Biochemist: The target is an HNH endonuclease from Streptomyces, or possibly one domain of it: MARIRIWIDPFHADGTVCTHAIKPSGKPRDPKSGCTGRKNYQVMCSEHGKVGEPHGLRVLAEPAQSAHRDSHKAVPASNAA

The starting binder is a nanobody, numbered sequentially along its chain: QVQLVESVGGLVQPGDSLRLSCAASGPDADFDHMAWFRQVPGKEREFVSHINDDYGTLYADSVEGRFTISRDSAKRTVYLQMNTLAPEDTAAYYCAAWYDYDYYRSEYPTHVSWGQGTLVTVSS

Predicted starting complex, target first:
Amino acid sequence: MARIRIWIDPFHADGTVCTHAIKPSGKPRDPKSGCTGRKNYQVMCSEHGKVGEPHGLRVLAEPAQSAHRDSHKAVPASNAA
Amino acid sequence: QVQLVESVGGLVQPGDSLRLSCAASGPDADFDHMAWFRQVPGKEREFVSHINDDYGTLYADSVEGRFTISRDSAKRTVYLQMNTLAPEDTAAYYCAAWYDYDYYRSEYPTHVSWGQGTLVTVSS
């Protein structure tokens, strides 16, 4: 069976994925890297592509990542409680 | 052991101001990110405000213009100035802090250090 992958990608302002080392401010650690800094973070799914709204911080995208992961397990009744 | 300790919250009237503080103590308490979240009982914890180690800030729409986050020059204490408080701001307020992580391991969850929370009540 194909495994569903759900992750968070950081994006530059130009819409490309940021693979650079960055400072907490979102600015590049290496000023000569050509990195323009990270604008936002987006939940990604191997089946659905971009999921939901972009977020200004990775930590803010993490609940959306978890919620989307749970939607792939969707059974009408919750197992909580 | 790193600990985050919030100031005592309070009971205030609508329109009042209140200032919260959160002090990080212990070894390696120089977090890259410090933030405030809040939680109304029975609801999910929600983002309020964030400040990075370069003093860049981010606010939830519901508090922008009313709340101000700041950080002391030693970066061990974060503050939340809350102006024009309304009953909707009643919640337990939590200090949060974390270190930055490398992008290419984006499937790993961020490890957030949390304070114990402090209650702010705005009378209705």

What does the site look like?

Structural biologist: The target offers a loop from His20 to Lys27, strand residues including Trp7, and Leu57 leading into a helix bearing Arg58, Val59, Leu60 and Glu62. All the structures and binding outcomes here are computed rather than measured.

Biochemist: With valine in place of the binder's His50 and lysine in place of Thr110, is predicted binding tighter or looser?

Structural biologist: Looser. His50 in CDR2 rests on the target's Leu57, while Thr110 in CDR3 touches Val59 and hydrogen-bonds to Arg58 and Glu62. The variant has no reliable placement. Lysine may be too long for that network, though either swap could be responsible.

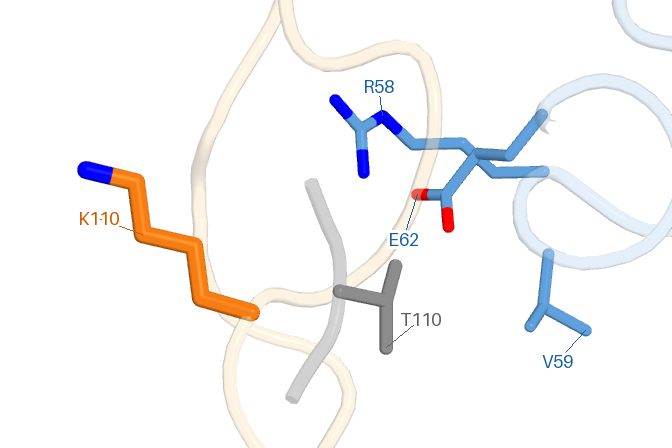
Lysine in place of Thr110, overlaid on the earlier pose near Arg58, Val59 and Glu62, with the old side chain gray, the new orange and the target blue. Here and below, any dashes link polar atoms that lie close in one sampled model; the text counts only contacts that most of the models share.

Biochemist: Would threonine in place of Val112 leave binding unaffected?

Structural biologist: Yes, essentially, in the prediction. These similarly shaped side chains both only graze the target's Val59 from CDR3. Binder Asp54 gains contact with target Ser25, but the starting design remains the current lead.

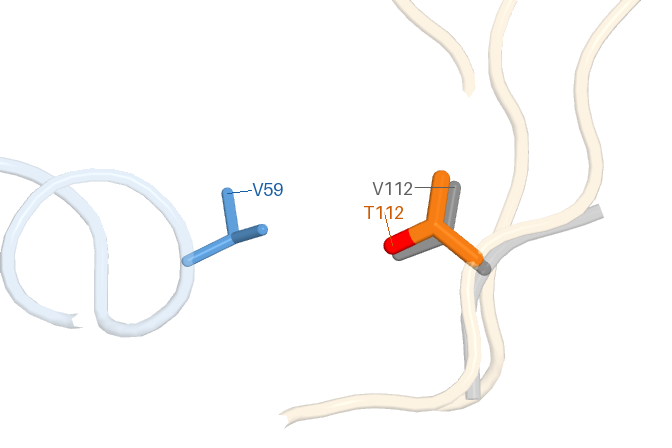
Threonine in place of Val112, beside target Val59.

Biochemist: What should phenylalanine in place of Ser106 do to engagement?

Structural biologist: Probably weaken it. This CDR3 serine makes a backbone hydrogen bond to the target's Arg58. Phenylalanine has the same backbone, yet the complex becomes uncertain, so I suspect the ring disturbs the loop's fit.

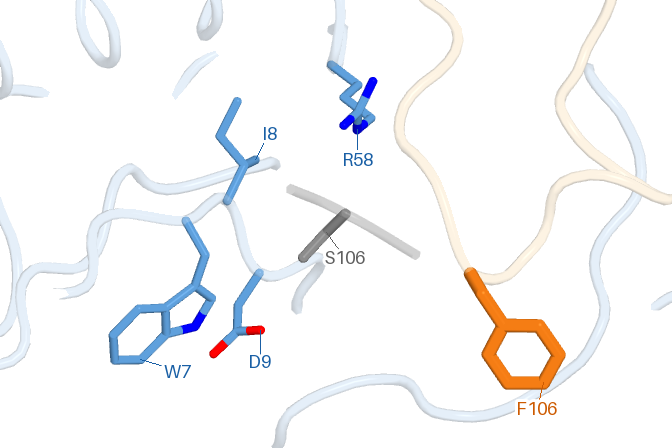
Phenylalanine in place of Ser106, overlaid near target Trp7, Ile8, Asp9 and Arg58.

Biochemist: Does binding survive tyrosine in place of Ser106 with serine in place of Thr110?

Structural biologist: No, it is predicted to weaken, with no dependable pose. Both original residues bond to the target's Arg58. Serine retains threonine's hydroxyl but lacks its methyl, and another ring at 106 may be trouble enough.

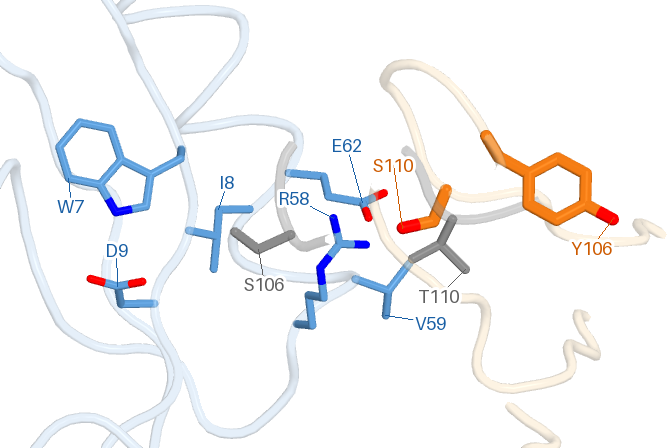
Tyrosine in place of Ser106 and serine in place of Thr110, overlaid near target Trp7, Arg58, Val59 and Glu62.

Biochemist: Is a variant with alanine in place of the binder's Leu58 and asparagine in place of Arg105 worse?

Structural biologist: Yes, computationally worse, and its position is unresolved. Leu58 in CDR2 covers the target's Gly56 and Leu57, while Arg105 in CDR3 has no consistent partner. Lost hydrophobic packing is plausible, but an indirect role for the arginine is possible too.

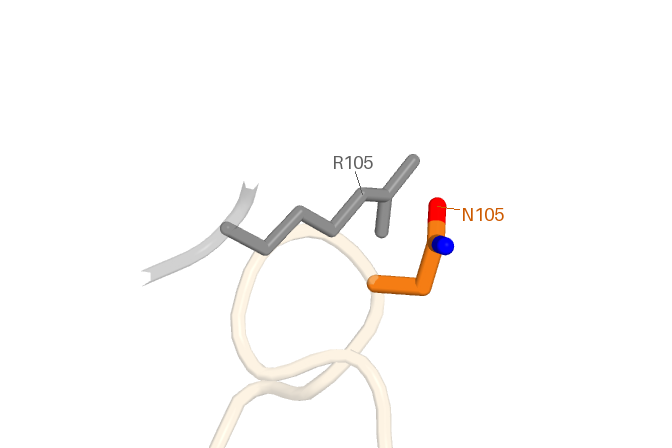
Asparagine in place of Arg105, overlaid on the earlier pose, with no target residue close enough to draw.

Biochemist: Tighter or looser with tyrosine in place of Asn52 and phenylalanine in place of Tyr103?

Structural biologist: Looser, as modelled. Asn52 in CDR2 meets the target's Ser25, and Tyr103 in CDR3 brushes its Arg38. No convincing arrangement emerges afterward. Added bulk at 52 could interfere, as could losing the hydroxyl at 103.

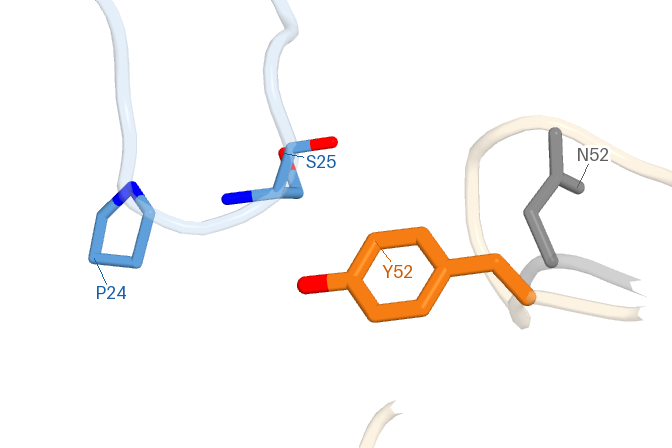
Tyrosine in place of Asn52, near target Pro24 and Ser25.

Biochemist: Would asparagine in place of Asp54 and arginine in place of Trp98 leave binding unchanged?

Structural biologist: No, predicted binding drops, and the docking is doubtful. Asp54 in CDR2 forms a salt bridge with the target's Lys27, and Trp98 in CDR3 lies against its Val59. The swaps neutralize one partner of an ion pair and bring charge to a hydrophobic contact; either could hurt.

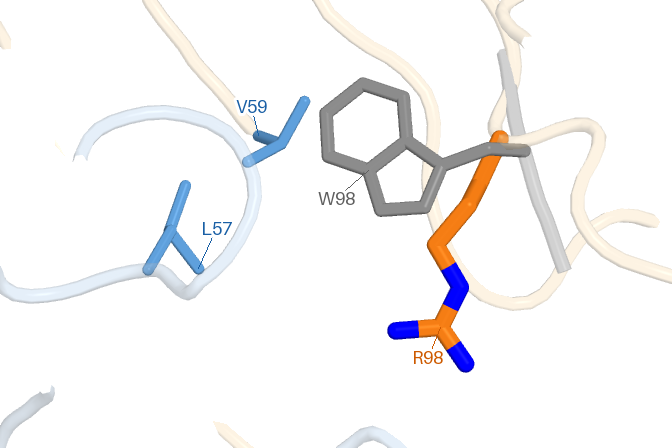
Arginine in place of Trp98, overlaid near target Leu57 and Val59.

Biochemist: What do you expect from asparagine in place of both Tyr108 and Thr110?

Structural biologist: Probably weaker engagement. Tyr108's backbone and Thr110 both hold the target's Arg58, and this variant finds no settled position. Asparagine can hydrogen-bond, but perhaps not with the geometry this part of CDR3 needs.

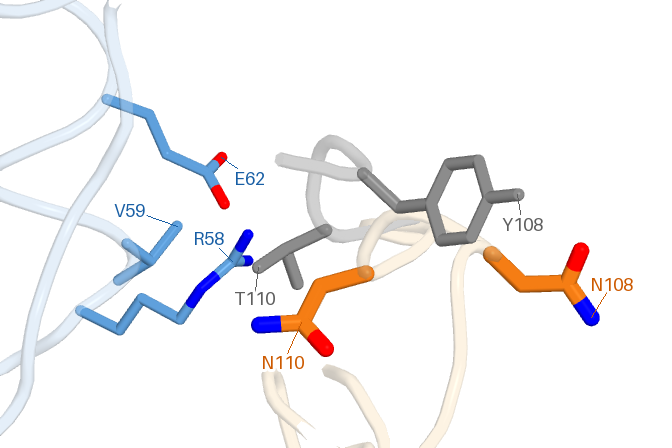
Asparagine in place of Tyr108 and Thr110, overlaid near target Arg58, Val59 and Glu62.

Biochemist: Does binding stay intact with glutamate in place of the binder's Leu58 and phenylalanine in place of Tyr108?

Structural biologist: No, the prediction weakens and the interface is ill defined. Phenylalanine could in principle keep the backbone bond to the target's Arg58, whereas glutamate seems a poor partner for its Leu57. The two effects aren't separated, though.

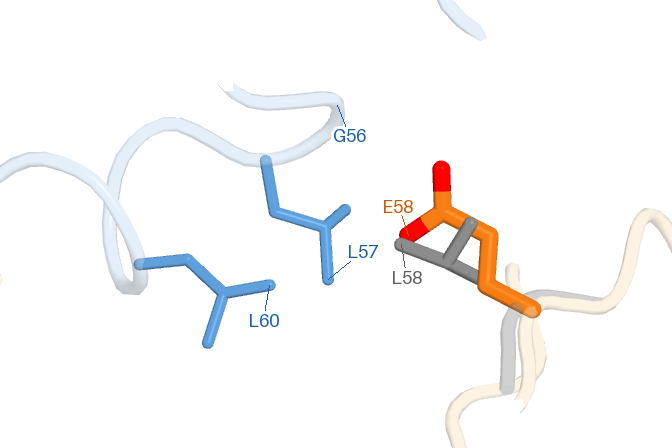
Glutamate in place of binder Leu58, near target Gly56, Leu57 and Leu60.

Biochemist: Is binding worse with aspartate in place of Asn52 and glycine in place of Ser106?

Structural biologist: Yes, it is predicted to be worse, without a trustworthy complex. Aspartate preserves the shape of the residue beside the target's Ser25, while glycine may loosen the backbone that bonds to Arg58. Position 106 might need a side chain that is small without adding flexibility.

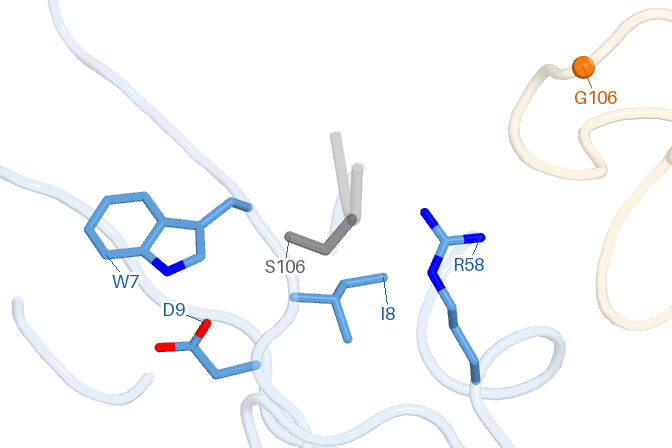
Glycine in place of Ser106, overlaid near target Trp7, Ile8, Asp9 and Arg58.

Biochemist: Is it tighter or looser with glutamine in place of Glu107 and asparagine in place of Thr110?

Structural biologist: Predicted looser. Glu107 in CDR3 pairs with the target's Arg5 and leans on Trp7. Glutamine cannot form that salt bridge, and Thr110's network is altered too. With the pose uncertain, I can't divide the blame.

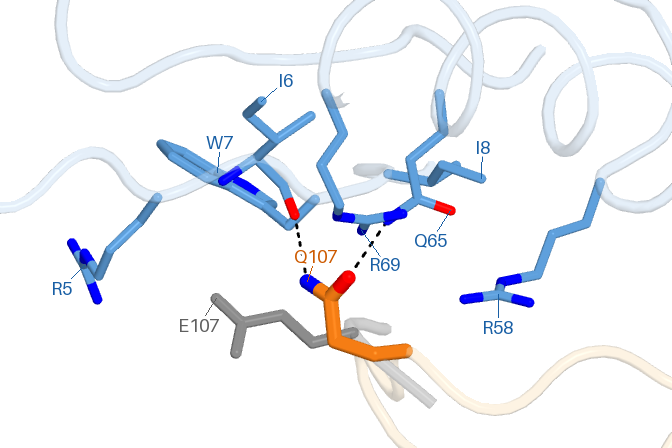
Glutamine in place of Glu107, with target residues including Arg5, Trp7 and Arg58.

Biochemist: Is binding unaffected by glycine in place of Asp100 and valine in place of Thr110?

Structural biologist: No, it is expected to fall, and no clear binding mode appears. Asp100 in CDR3 sits against the target's Pro24. Glycine removes that side chain, while valine mimics threonine without the hydroxyl available to Arg58 and Glu62. Either loss could matter.

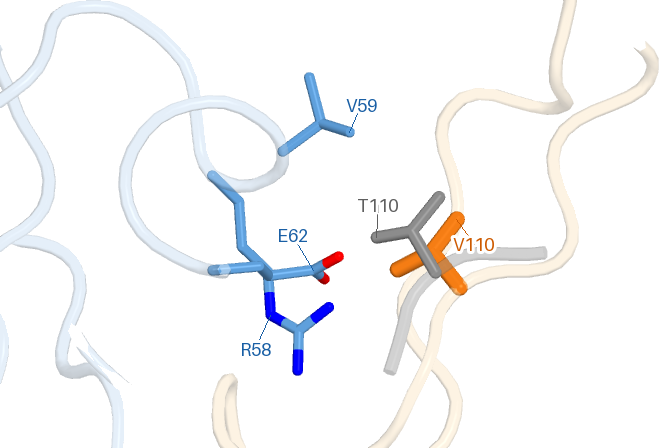
Valine in place of Thr110, overlaid near target Arg58, Val59 and Glu62.

Biochemist: What is the likely consequence of isoleucine in place of Asp53?

Structural biologist: Probably no change in engagement. Aspartate touches the target's Pro24 from CDR2, and isoleucine makes no lasting contact, so that touch seems dispensable. The starting design is still the current lead.

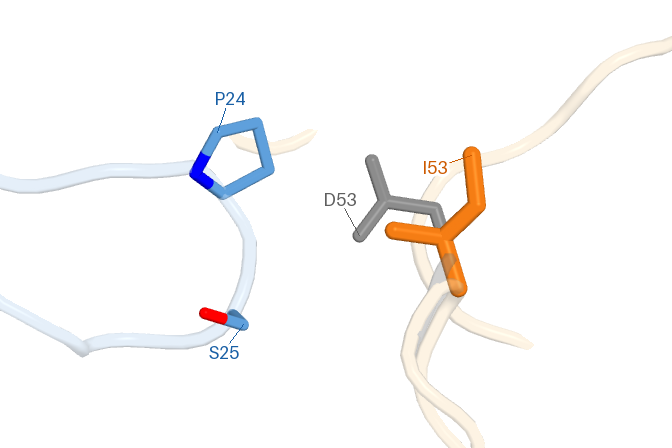
Isoleucine in place of Asp53, near target Pro24 and Ser25.

Biochemist: Does binding survive aspartate in place of both Asn52 and Tyr99?

Structural biologist: Yes, and it is predicted to improve, making this the current lead. Position 52 still meets the target's Ser25, and position 99 in CDR3 has no steady partner before or after, so contacts don't explain it. Added negative charge may suit the loop carrying Lys23 and Lys27. Asp52 fared differently alongside Gly106, so its companion swap evidently matters.

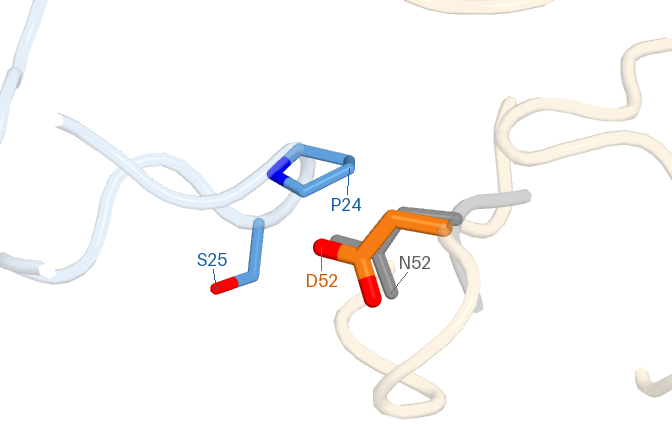
Aspartate in place of Asn52, near target Pro24 and Ser25.

Biochemist: Is serine in place of Asp32, with threonine in place of Val112, worse than the current lead?

Structural biologist: No, it is predicted to be better, and both swaps are kept. Ser32 in CDR1 reaches the target's Ser25 as well as Pro24. Binder His33 moves from Pro24 to Ser25, hydrogen-bonding to its backbone. Asp52 trades Ser25 for a salt bridge with Lys27, and Asp53 leaves Pro24. Thr112 still just skims Val59 and was neutral alone, which points toward the smaller serine, though that was in a different background.

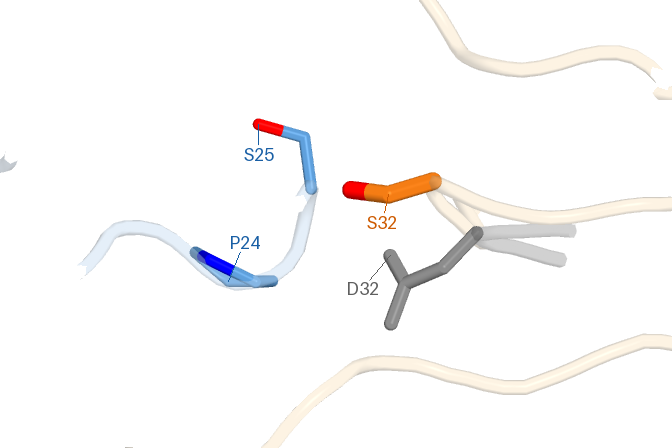
Serine in place of Asp32, near target Pro24 and Ser25.

Biochemist: Tighter or looser with arginine in place of Asp54 and histidine in place of Tyr104?

Structural biologist: Far looser in the prediction, with no credible placement, so neither is kept. Asp54 pairs with the target's Lys27, where arginine would presumably be repelled. Tyr104 in CDR3 also rests on the target's Val17 and Thr19, which the smaller histidine may cover less well.

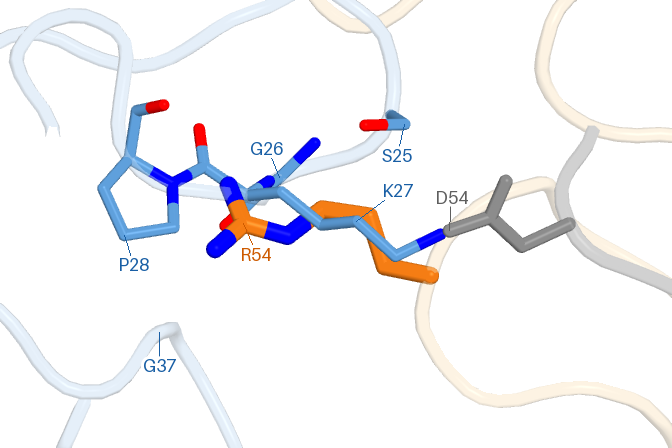
Arginine in place of Asp54, overlaid near target residues including Ser25, Gly26 and Lys27.

Biochemist: Would isoleucine in place of His111 leave binding unaffected?

Structural biologist: No, predicted binding rises, and this becomes the current lead. The CDR3 histidine has no stable contact, whereas isoleucine packs against the target's Val59, a likely hydrophobic gain. Framework Phe37 shifts from target Leu60 to Val59, binder Tyr104 gains contact with Arg58, and Ser106 with Trp7. The Asp52 salt bridge and binder Asp102's packing against target Ile22 are lost.

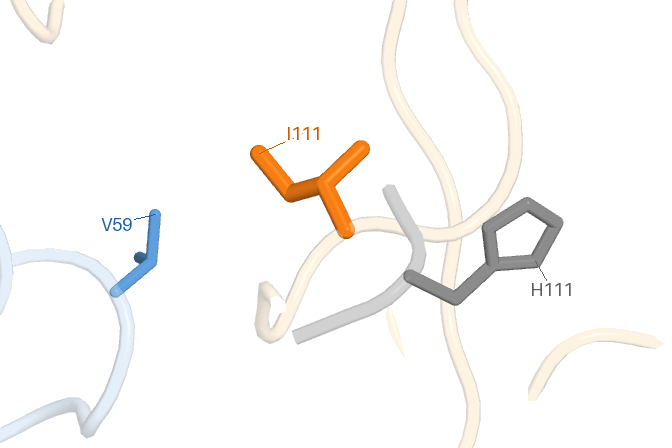
Isoleucine in place of His111, beside target Val59.

Biochemist: Which design is best overall?

Structural biologist: That one, carrying Ser32, Asp52, Asp99, Ile111 and Thr112. It is predicted to bind far better than the start, with moderate confidence in the interface. Its sequence is: QVQLVESVGGLVQPGDSLRLSCAASGPDADFSHMAWFRQVPGKEREFVSHIDDDYGTLYADSVEGRFTISRDSAKRTVYLQMNTLAPEDTAAYYCAAWDDYDYYRSEYPTITSWGQGTLVTVSS

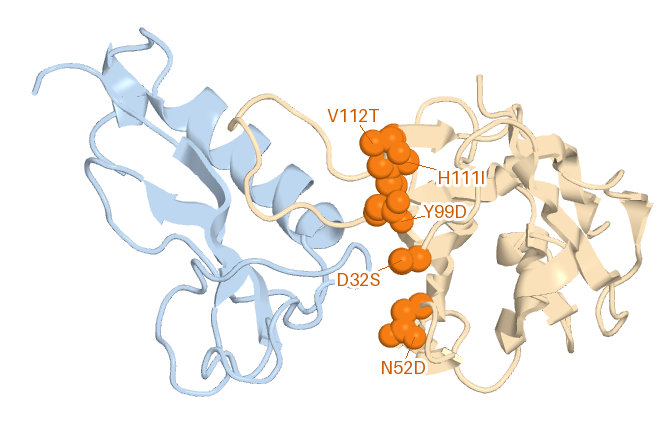
The final complex, with the target pale blue, the binder pale orange and the changed side chains as orange spheres.

Biochemist: So what does this target want from a binder?

Structural biologist: The predictions favor hydrophobic cover for the target's Leu57, Val59 and Leu60, supplied by the binder's Phe37, Phe47, Leu58, Trp98 and Ile111, helped by His50. They favor keeping Thr110, with its hydroxyl, at the target's Arg58 and Glu62, and preserving the CDR3 backbone bonds from Ser106 to Gln65 and Tyr108 to Arg58. Against the target's loop, they favor small polar Ser32 and hydrogen-bonding His33 near Ser25, Asp99 and Asp100 at Pro24, and acidic Asp54 facing Lys27.

They disfavor an aromatic ring at binder position 106. More tentatively, since those swaps came in pairs, avoid glycine there, replacing Thr110, removing or reversing Asp54's charge, and putting charged residues against the hydrophobic patch.